Antibody Fv substitutions against a Streptomycetaceae serine/threonine protein kinase

The target is a serine/threonine protein kinase from Streptomycetaceae, and the sequence used here may represent a single domain of it. The binding site spans helices, strands and loops, mixing hydrophobic patches with charged side chains.

Target sequence: MPTVARAFATAYAEHDAADGGDRSYADAGKRAARLAVGELATDLGQKRPGQEAPWAALRAHQTKQTVKVTSVEVPDGAPAPTPSTAFVRVVYVLTSKPKSGASERRSEQLALRLVHTKFGWRVAELPWA

Starting Fv: VH: EVQLVQSGAEVKKPGESLKISCKGSGYTFTKYMIGWVRQMPGKGLEWMGIILPLFNFTRYSPSFQGQVTISADKSITTAYLQWSSLKASDTAMYYCAREKPKEGYDYWGQGTLVTVSS VL: DIVMTQTPLSSPVTLGQPASISCRSSQSPLPPSPNAYLSWLQQRPGQPPRLLIYDISNRASGVPDRFSGSGAGTDFTLKISRVEAEDVGVYYCMQIDNGRGTFGGGTKVEIK

Computed backbone of the complex, before any changes:
């Protein structure tokens, strides 16, 4: 279950706006959707009008974003994990490196609900999304 | 109908504690975040922080980090904003608002006026 | 980190004439996060804020079509095609970036 949470956060937040990288801002969501189920998987796979501005900003500097997950924990007050469901907080550092200039780093968090399926653990909800 | 109902106006002295409330109804409280916004008299809006009530998962503006506590009690669908020691500069209108991701702060409370003076 | 700068600070407008309000986010070394989006709020005198426009250009429920939003990159615009008396108030842009909110300084629209 922690392995899927790490992989999901990575797919969700990493963008490659360099030449030859991602084709759109939605490419990250499509990668993350493979680790999701239900309505979330459908939503992640769709383009949104609000994605144009962030994508243009990344493209203007050919920015590559990378993720380092620093923790996956069950937060205080969350329901206890079961064999079939879990709530976790993922903390990660997002590093944005433009083609020219200094990299910038930002600490981020996600709240995830995971469910265990026939195909392993999957992310079912991302309330922060 | 979605509603956010805030606790009533408060008159306090510097150094006193205060906890104001924002009760949500008409929606699944744990699925939406609640933001807190300050408006000092005659001034604009300032973002203070936000909570996901399901876990008490909070984020604060740097200007308010360590100055206030945001919390929630999901069993009574209520979010809170709390000061341990009020200052005169805390005199302001305080709003809560529900955040719907990608759609913004779509429902707002009526506001709670907090007055801090000697 | 991000500063939202609104212009003008005050927009006196003749009834029935258009108004245009600009909002610019600071040029941060960090690009916007995947979840960043821009909204516009209206605050009529003595009232709480109200959502007008979300995600740059979408009108919230119950908002008249005389309100429109546009923008790209760091530059955003709210337009009122025909100002009515009920449109008096202060208008704020707000960027929500991965749960963090940032308000612009506000633009007062008034009839005159």
């Amino acid at each position: 279950m922690p392995t899927v949470a790490r992989a999901f956060a990575t797919a969700y937040a990493e963008h490659d706006a360099a030449d030859g990288g991602d084709r759109s801002y939605a490419d990250a969501g499509k990668r993350a959707a493979r680790l999701a189920v239900g309505e979330l998987a459908t939503d992640l796979g769709q383009k949104r009008p609000g994605q144009e501005a962030p994508w243009a900003a990344l493209r203007a500097h050919q920015t590559k974003q990378t993720v380092k997950v620093t923790s996956v924990e069950v937060p205080d007050g969350a329901p206890a994990p079961t064999p079939s469901t879990a709530f976790v907080r993922v903390v990660y550092v997002l590093t944005s490196k433009p083609k020219s200039g200094a990299s910038e780093r930002r600490s981020e968090q996600l709240a995830l609900r995971l469910v265990h399926t026939k195909f392993g653990w999957r992310v079912a909800e991302l309330p922060w999304a | 109908e979605v509603q956010l109902v805030q606790s009533g106006a408060e008159v306090k002295k510097p150094g006193e504690s205060l906890k104001i409330s924002c009760k949500g109804s008409g929606y699944t409280f744990t699925k939406y975040m609640i933001g807190w916004v300050r408006q000092m008299p005659g001034k604009g809006l300032e973002w203070m922080g936000i909570i996901l009530p399901l876990f008490n998962f909070t984020r604060y503006s740097p200007s308010f980090q360590g100055q206030v506590t945001i919390s929630a009690d999901k069993s009574i669908t209520t979010a809170y904003l709390q000061w341990s020691s009020l200052k005169a500069s805390d005199t302001a209108m305080y709003y809560c608002a529900r955040e719907k991701p990608k759609e913004g702060y779509d429902y707002w409370g009526q506001g709670t006026l907090v007055t801090v003076s000697s | 980190d991000i500063v939202m700068t609104q212009t003008p600070l005050s927009s006196p407008v003749t009834l029935g004439q258009p108004a245009s309000i600009s909002c610019r986010s600071s040029q941060s070394p960090l690009p916007p996060s995947p979840n960043a989006y821009l909204s516009w709020l209206q605050q009529r005198p003595g009232q709480p804020p109200r959502l007008l426009i979300y995600d740059i250009s979408n009108r919230a429920s119950g908002v008249p079509d005389r309100f429109s939003g546009s923008g790209a990159g760091t530059d955003f615009t709210l337009k009122i095609s025909r100002v009515e008396a009920e449109d008096v108030g202060v208008y704020y842009c707000m960027q929500i970036d991965n749960g963090r909110g940032t308000f612009g300084g506000g633009t007062k629209v008034e009839i005159k």

Antibody residues are marked HC for the heavy chain or LC for the light chain, and unmarked residues belong to the target. Numbering is sequential along each chain and follows no antibody scheme. All structures and binding outcomes here are computed predictions, not measurements.

In the starting design, CDR-H2 lies against a largely nonpolar surface that includes P75, F87, A111, P127 and W128. CDR-H3 meets R48 and A129, while CDR-L1 reaches Y12, Y25, L58 and E104. This design is the first running best.

1. The substitution is HC K102->Y, in CDR-H3. The lysine rests against R48, placing two positive charges close together. The design scores far below the running best and is set aside. The tyrosine variant cannot be placed on the target with confidence, so contacts cannot explain the loss. Removing an apparent charge repulsion does not guarantee an improvement.

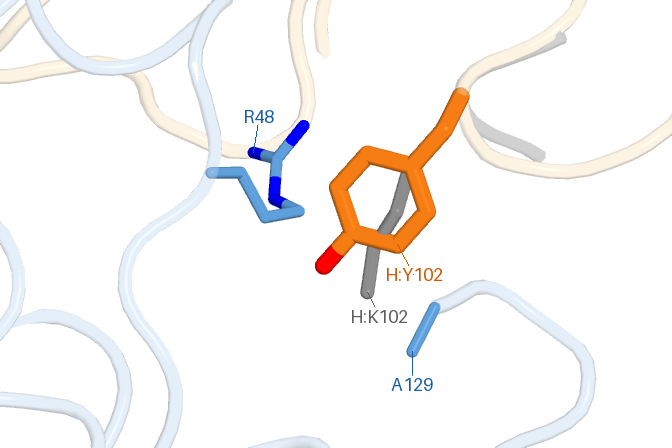
HC K102->Y laid onto the earlier pose, with the old side chain in gray, the new one in orange, and target residues R48 and A129 in blue. Throughout, dashed lines are the polar contacts of just the one model drawn; a bond that most other predictions lack is treated as absent in the text.

2. This design combines HC F57->M in CDR-H2 with LC N98->Q in CDR-L3. The phenylalanine contacts Q109, A111 and W128, while the asparagine has a hydrogen bond to E108 and a backbone hydrogen bond to W128. Predicted affinity increases, and both substitutions are carried forward. In a shifted pose, the methionine keeps the ring's partners and adds R89 and L110, whereas the glutamine only grazes W128. Nearby CDR-H2 residues gain contacts with P79, V88 and W128, although some contacts with R48, A78 and A129 are lost. A flexible side chain may help CDR-H2 settle, but neither substitution can be credited alone.

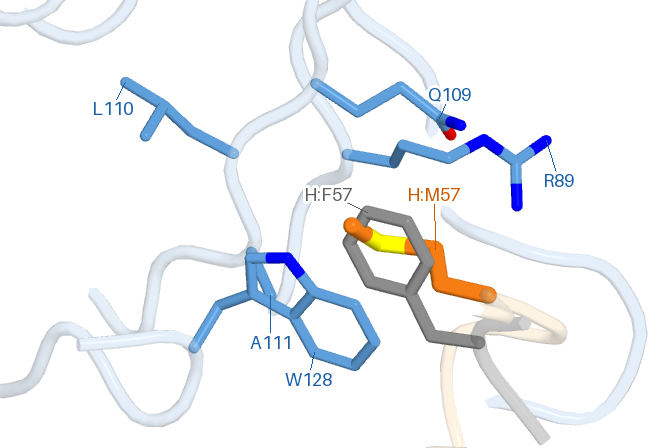
HC F57->M with target residues R89, Q109, L110, A111 and W128.

3. HC L52->W replaces a CDR-H2 leucine that sits against P127 and W128. The calculation disfavors it, and leucine stays. The tryptophan touches P127 but not W128, the pose moves, and HC F55 loses contact with L112. The indole is probably too bulky to fit where the leucine does.

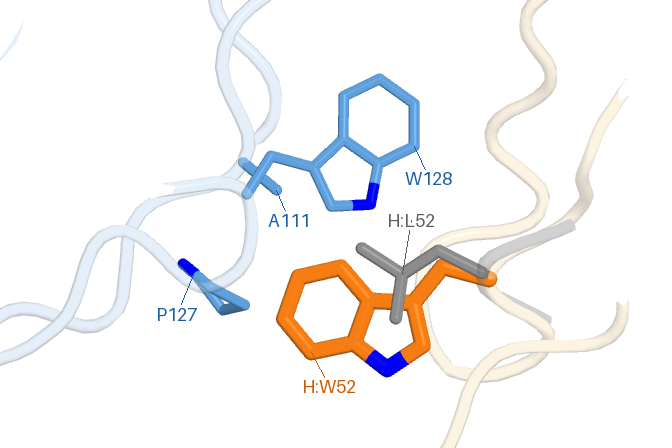
HC L52->W with target residues A111, P127 and W128.

4. LC S33->K changes a CDR-L1 serine that has no consistent contact with the target. The design is inferior by the score and is not kept. The lysine reaches Y12, but confining a long, charged side chain without a salt bridge may cost more than this contact returns.

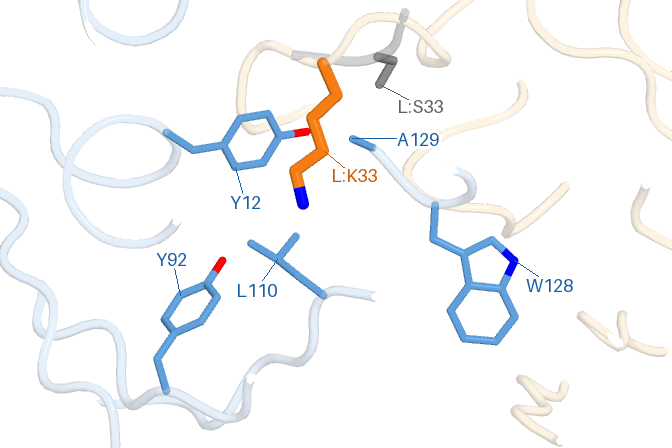
LC S33->K with target residues Y12, Y92, L110, W128 and A129.

5. LC P32->V alters the preceding residue, a proline that just brushes Y25. The substitution is predicted to be neutral, so the running best is unchanged. Valine contacts R106 and E108, and LC L30 gains a backbone hydrogen bond to R106. These gains may be offset by the loss of proline's restraint on the loop.

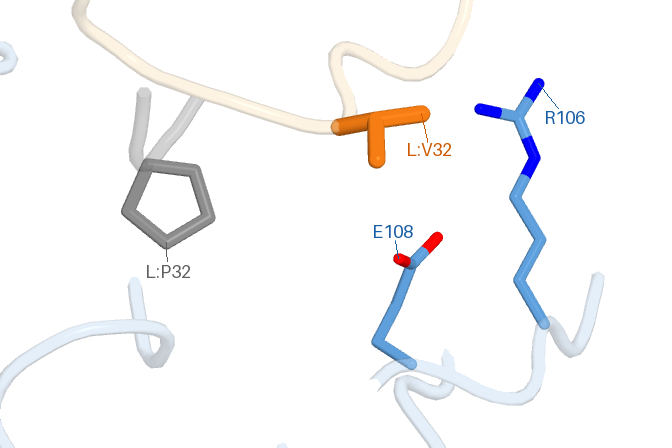
LC P32->V with target residues R106 and E108, the earlier binder laid onto the new pose.

6. HC F55->M replaces a CDR-H2 phenylalanine that touches P75, F87, V88, A111 and L112 and has a backbone hydrogen bond to R89. This design scores far above the running best and takes its place. Methionine retains P75, F87, V88 and A111 and adds A78, giving up L112 and the bond to R89. Meanwhile HC M57 reaches P75, HC T58 forms a backbone hydrogen bond to Q109, and HC P101 regains A129. A slimmer, flexible hydrophobic side chain probably follows this surface more closely than a rigid ring, letting its neighbors engage too.

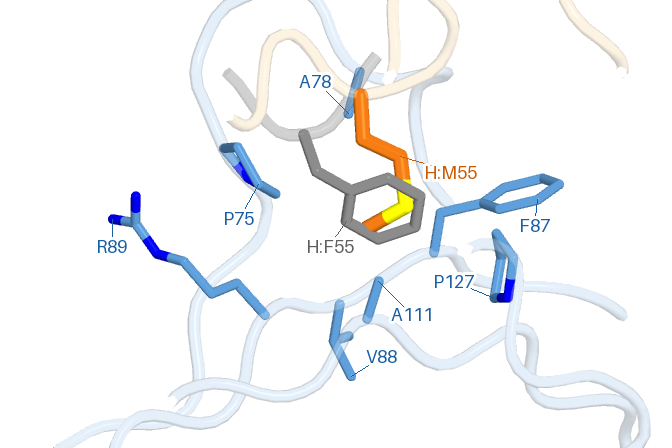
HC F55->M with target residues P75, A78, F87, V88, R89, A111 and P127.

7. LC I56->K exchanges a CDR-L2 isoleucine that leans on P49. The calculation favors the substitution, and it joins the running best. The lysine has no stable partner on the target, so direct contacts do not explain the gain. One possibility is that a charged residue suits a position that can face solvent.

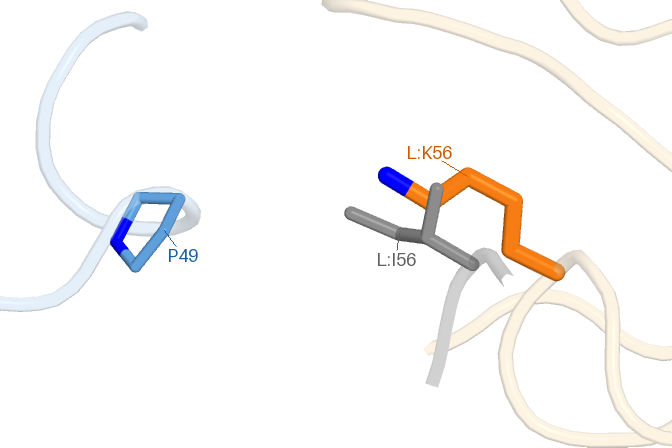
LC I56->K with target residue P49.

8. LC P34->A removes a CDR-L1 proline ring that contacts Y25, Q51 and P54. Predicted affinity is about the same, and the proline is retained. Alanine still meets Y25 and Q51, while LC P31 picks up P54. The loop seems able to compensate by redistributing its contacts.

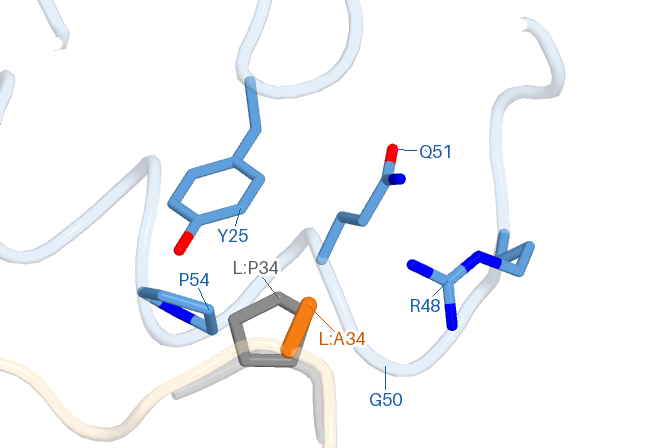
LC P34->A with target residues Y25, R48, G50, Q51 and P54.

9. LC G99->L adds a side chain to a CDR-L3 glycine that makes no lasting target contact. The change is predicted to be deleterious and is dropped. Leucine reaches W128, but LC Q98 loses the backbone hydrogen bond to W128 that it makes in the running best, and LC P32 leaves P54. Glycine may permit a loop shape that leucine disturbs.

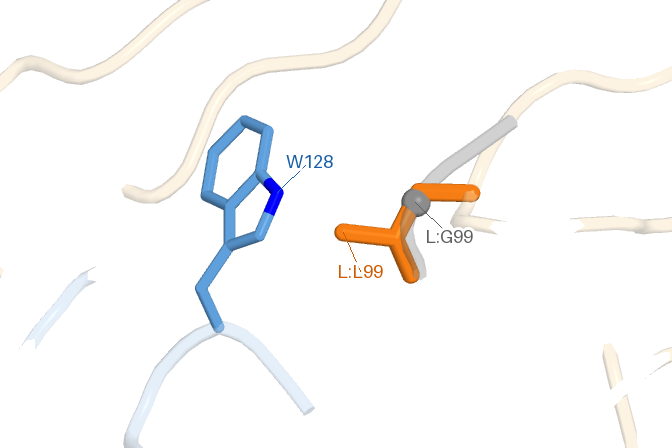
LC G99->L with target residue W128.

10. LC P32->S returns to the proline of design 5, which now rests on P54. The design scores below the running best, so proline stays. Serine only skims Y25 and P54. Since valine is tolerated here, albeit in an earlier background, the loss of nonpolar contact is a likelier cause than the loss of the ring alone.

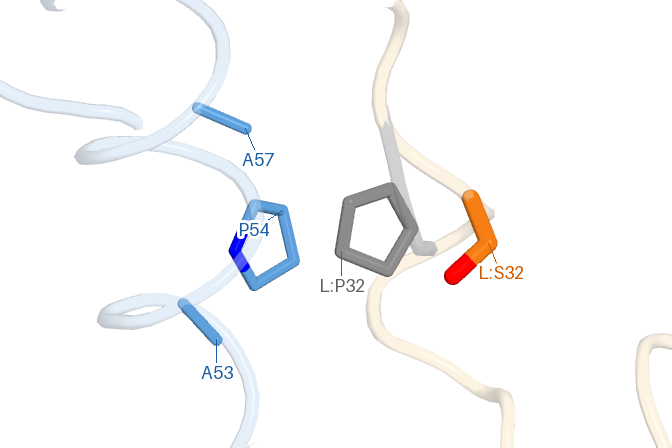
LC P32->S with target residues A53, P54 and A57.

11. LC P31->F replaces a CDR-L1 proline whose partner is L58. The design is superior by the score and becomes the running best. Phenylalanine lies across the strand residues L94, S96, E104, R105 and R106. Beside it, LC L30 gains backbone hydrogen bonds to Q65 and S96 and a contact with P98. The benefit may come both from covering the strands and from repositioning the adjacent backbone.

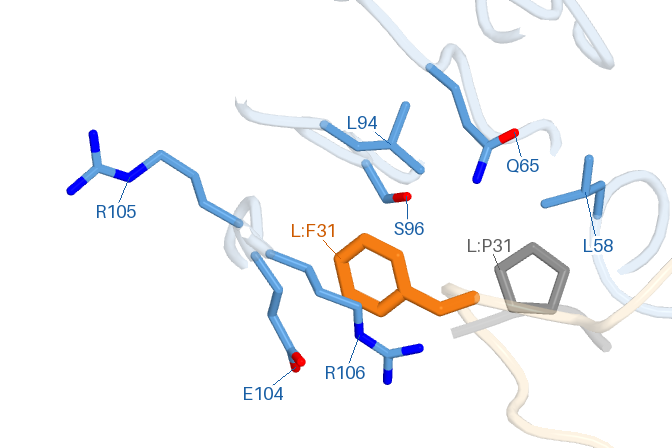
LC P31->F with target residues L58, Q65, L94, S96, E104, R105 and R106.

12. HC M33->Y changes a CDR-H1 methionine that lies against W128. Predicted affinity decreases, and methionine is kept. Tyrosine preserves that contact and adds hydrogen bonds to the backbone of P127 and W128. However, LC P32 loses A57 and LC N35 loses its hydrogen bond to Y12, which suggests that accommodating the ring compromises the light chain's fit.

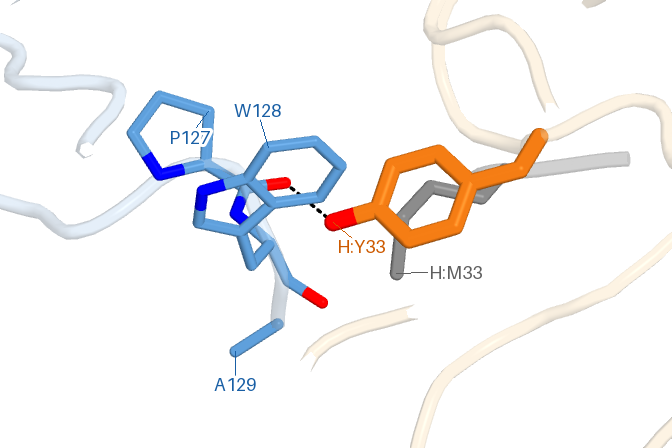
HC M33->Y with target residues P127, W128 and A129.

13. LC S33->M revisits the serine of design 4, now in marginal contact with P54. The design is disfavored by the calculation and is set aside. Methionine contacts Y12, as lysine does, and the pose shifts. LC P32 gains contacts with Y12, A13 and Y25, while LC L30 loses its hold on Q65, S96 and P98. A charged and a nonpolar replacement both score below serine, so size is the likely common problem.

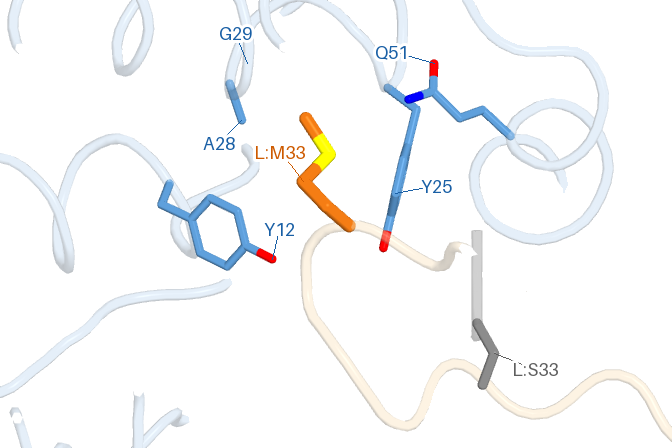
LC S33->M with target residues Y12, Y25, A28, G29 and Q51, the earlier binder laid onto the new pose.

14. HC R59->N shortens a CDR-H2 arginine that touches W128 and donates a hydrogen bond to the backbone of Q109. The design scores about level with the running best, which stands. Asparagine keeps the W128 contact but not the hydrogen bond, and the bond from LC N35 to Y12 also disappears. Neither bond appears essential, so loss of the Y12 bond is unlikely to explain design 12 by itself.

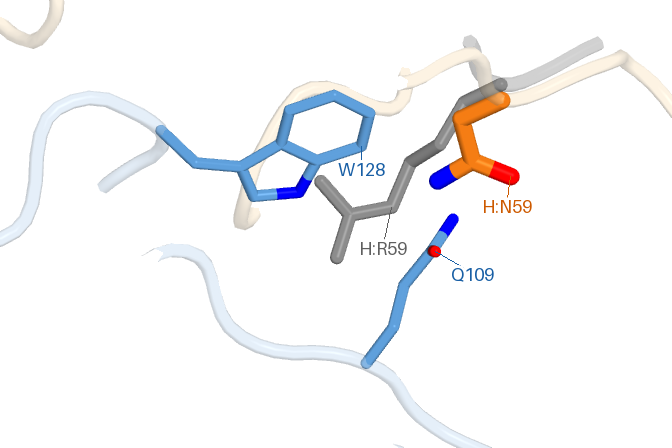
HC R59->N with target residues Q109 and W128.

15. LC F31->N replaces the phenylalanine that covers L94, S96, E104, R105 and R106. The predicted effect is neutral, and phenylalanine remains. Asparagine forms hydrogen bonds to S96 and E104 and touches R106, while LC L30 gains H61. Polar bonds can apparently stand in for aromatic packing on this partly polar surface.

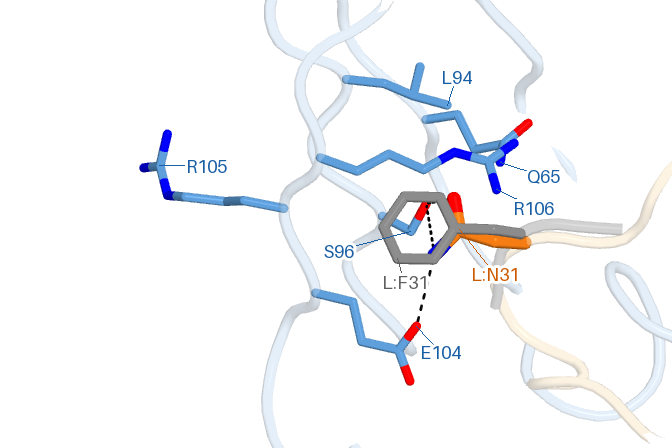
LC F31->N with target residues Q65, L94, S96, E104, R105 and R106.

The best overall is design 11, which carries HC F55->M, HC F57->M, LC P31->F, LC I56->K and LC N98->Q. It scores far above the starting design, and its interface is predicted with confidence.

Final Fv: VH: EVQLVQSGAEVKKPGESLKISCKGSGYTFTKYMIGWVRQMPGKGLEWMGIILPLMNMTRYSPSFQGQVTISADKSITTAYLQWSSLKASDTAMYYCAREKPKEGYDYWGQGTLVTVSS VL: DIVMTQTPLSSPVTLGQPASISCRSSQSPLFPSPNAYLSWLQQRPGQPPRLLIYDKSNRASGVPDRFSGSGAGTDFTLKISRVEAEDVGVYYCMQIDQGRGTFGGGTKVEIK

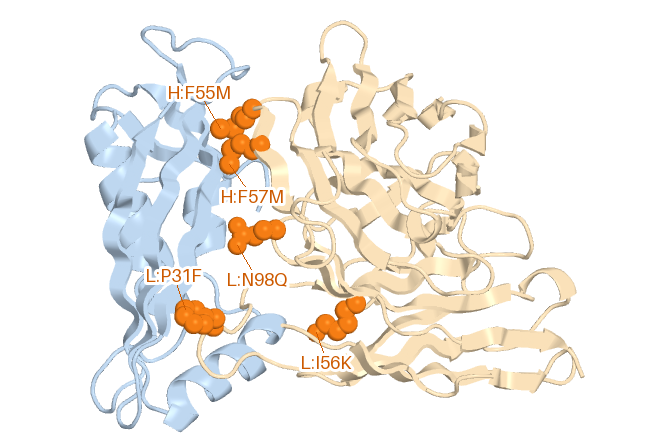
The final complex, with the target in pale blue, the binder in pale orange, and side chains that differ from the start as orange spheres.

Against this target, the predictions favor a CDR-H2 that is hydrophobic and adaptable. The clearest case is methionine at HC 55, facing P75, A78, F87, V88 and A111. Methionine at HC 57 extends that surface toward W128, though its support comes only in combination with LC Q98. Around W128, HC L52 and HC M33 are preferred to the larger aromatics tried, and HC 59 accepts either arginine or asparagine.

CDR-L1 supplies the other main part of the modelled interface. The predictions favor a residue at LC 31 that engages the strands around S96 and E104, either by packing, as phenylalanine does, or by hydrogen bonding, as asparagine does. They also favor a compact nonpolar residue at LC 32, accept proline or alanine at LC 34, and, in CDR-L2, prefer lysine to isoleucine at LC 56. They disfavor long side chains at LC 33, leucine in place of LC G99 and, most strongly, tyrosine in place of HC K102.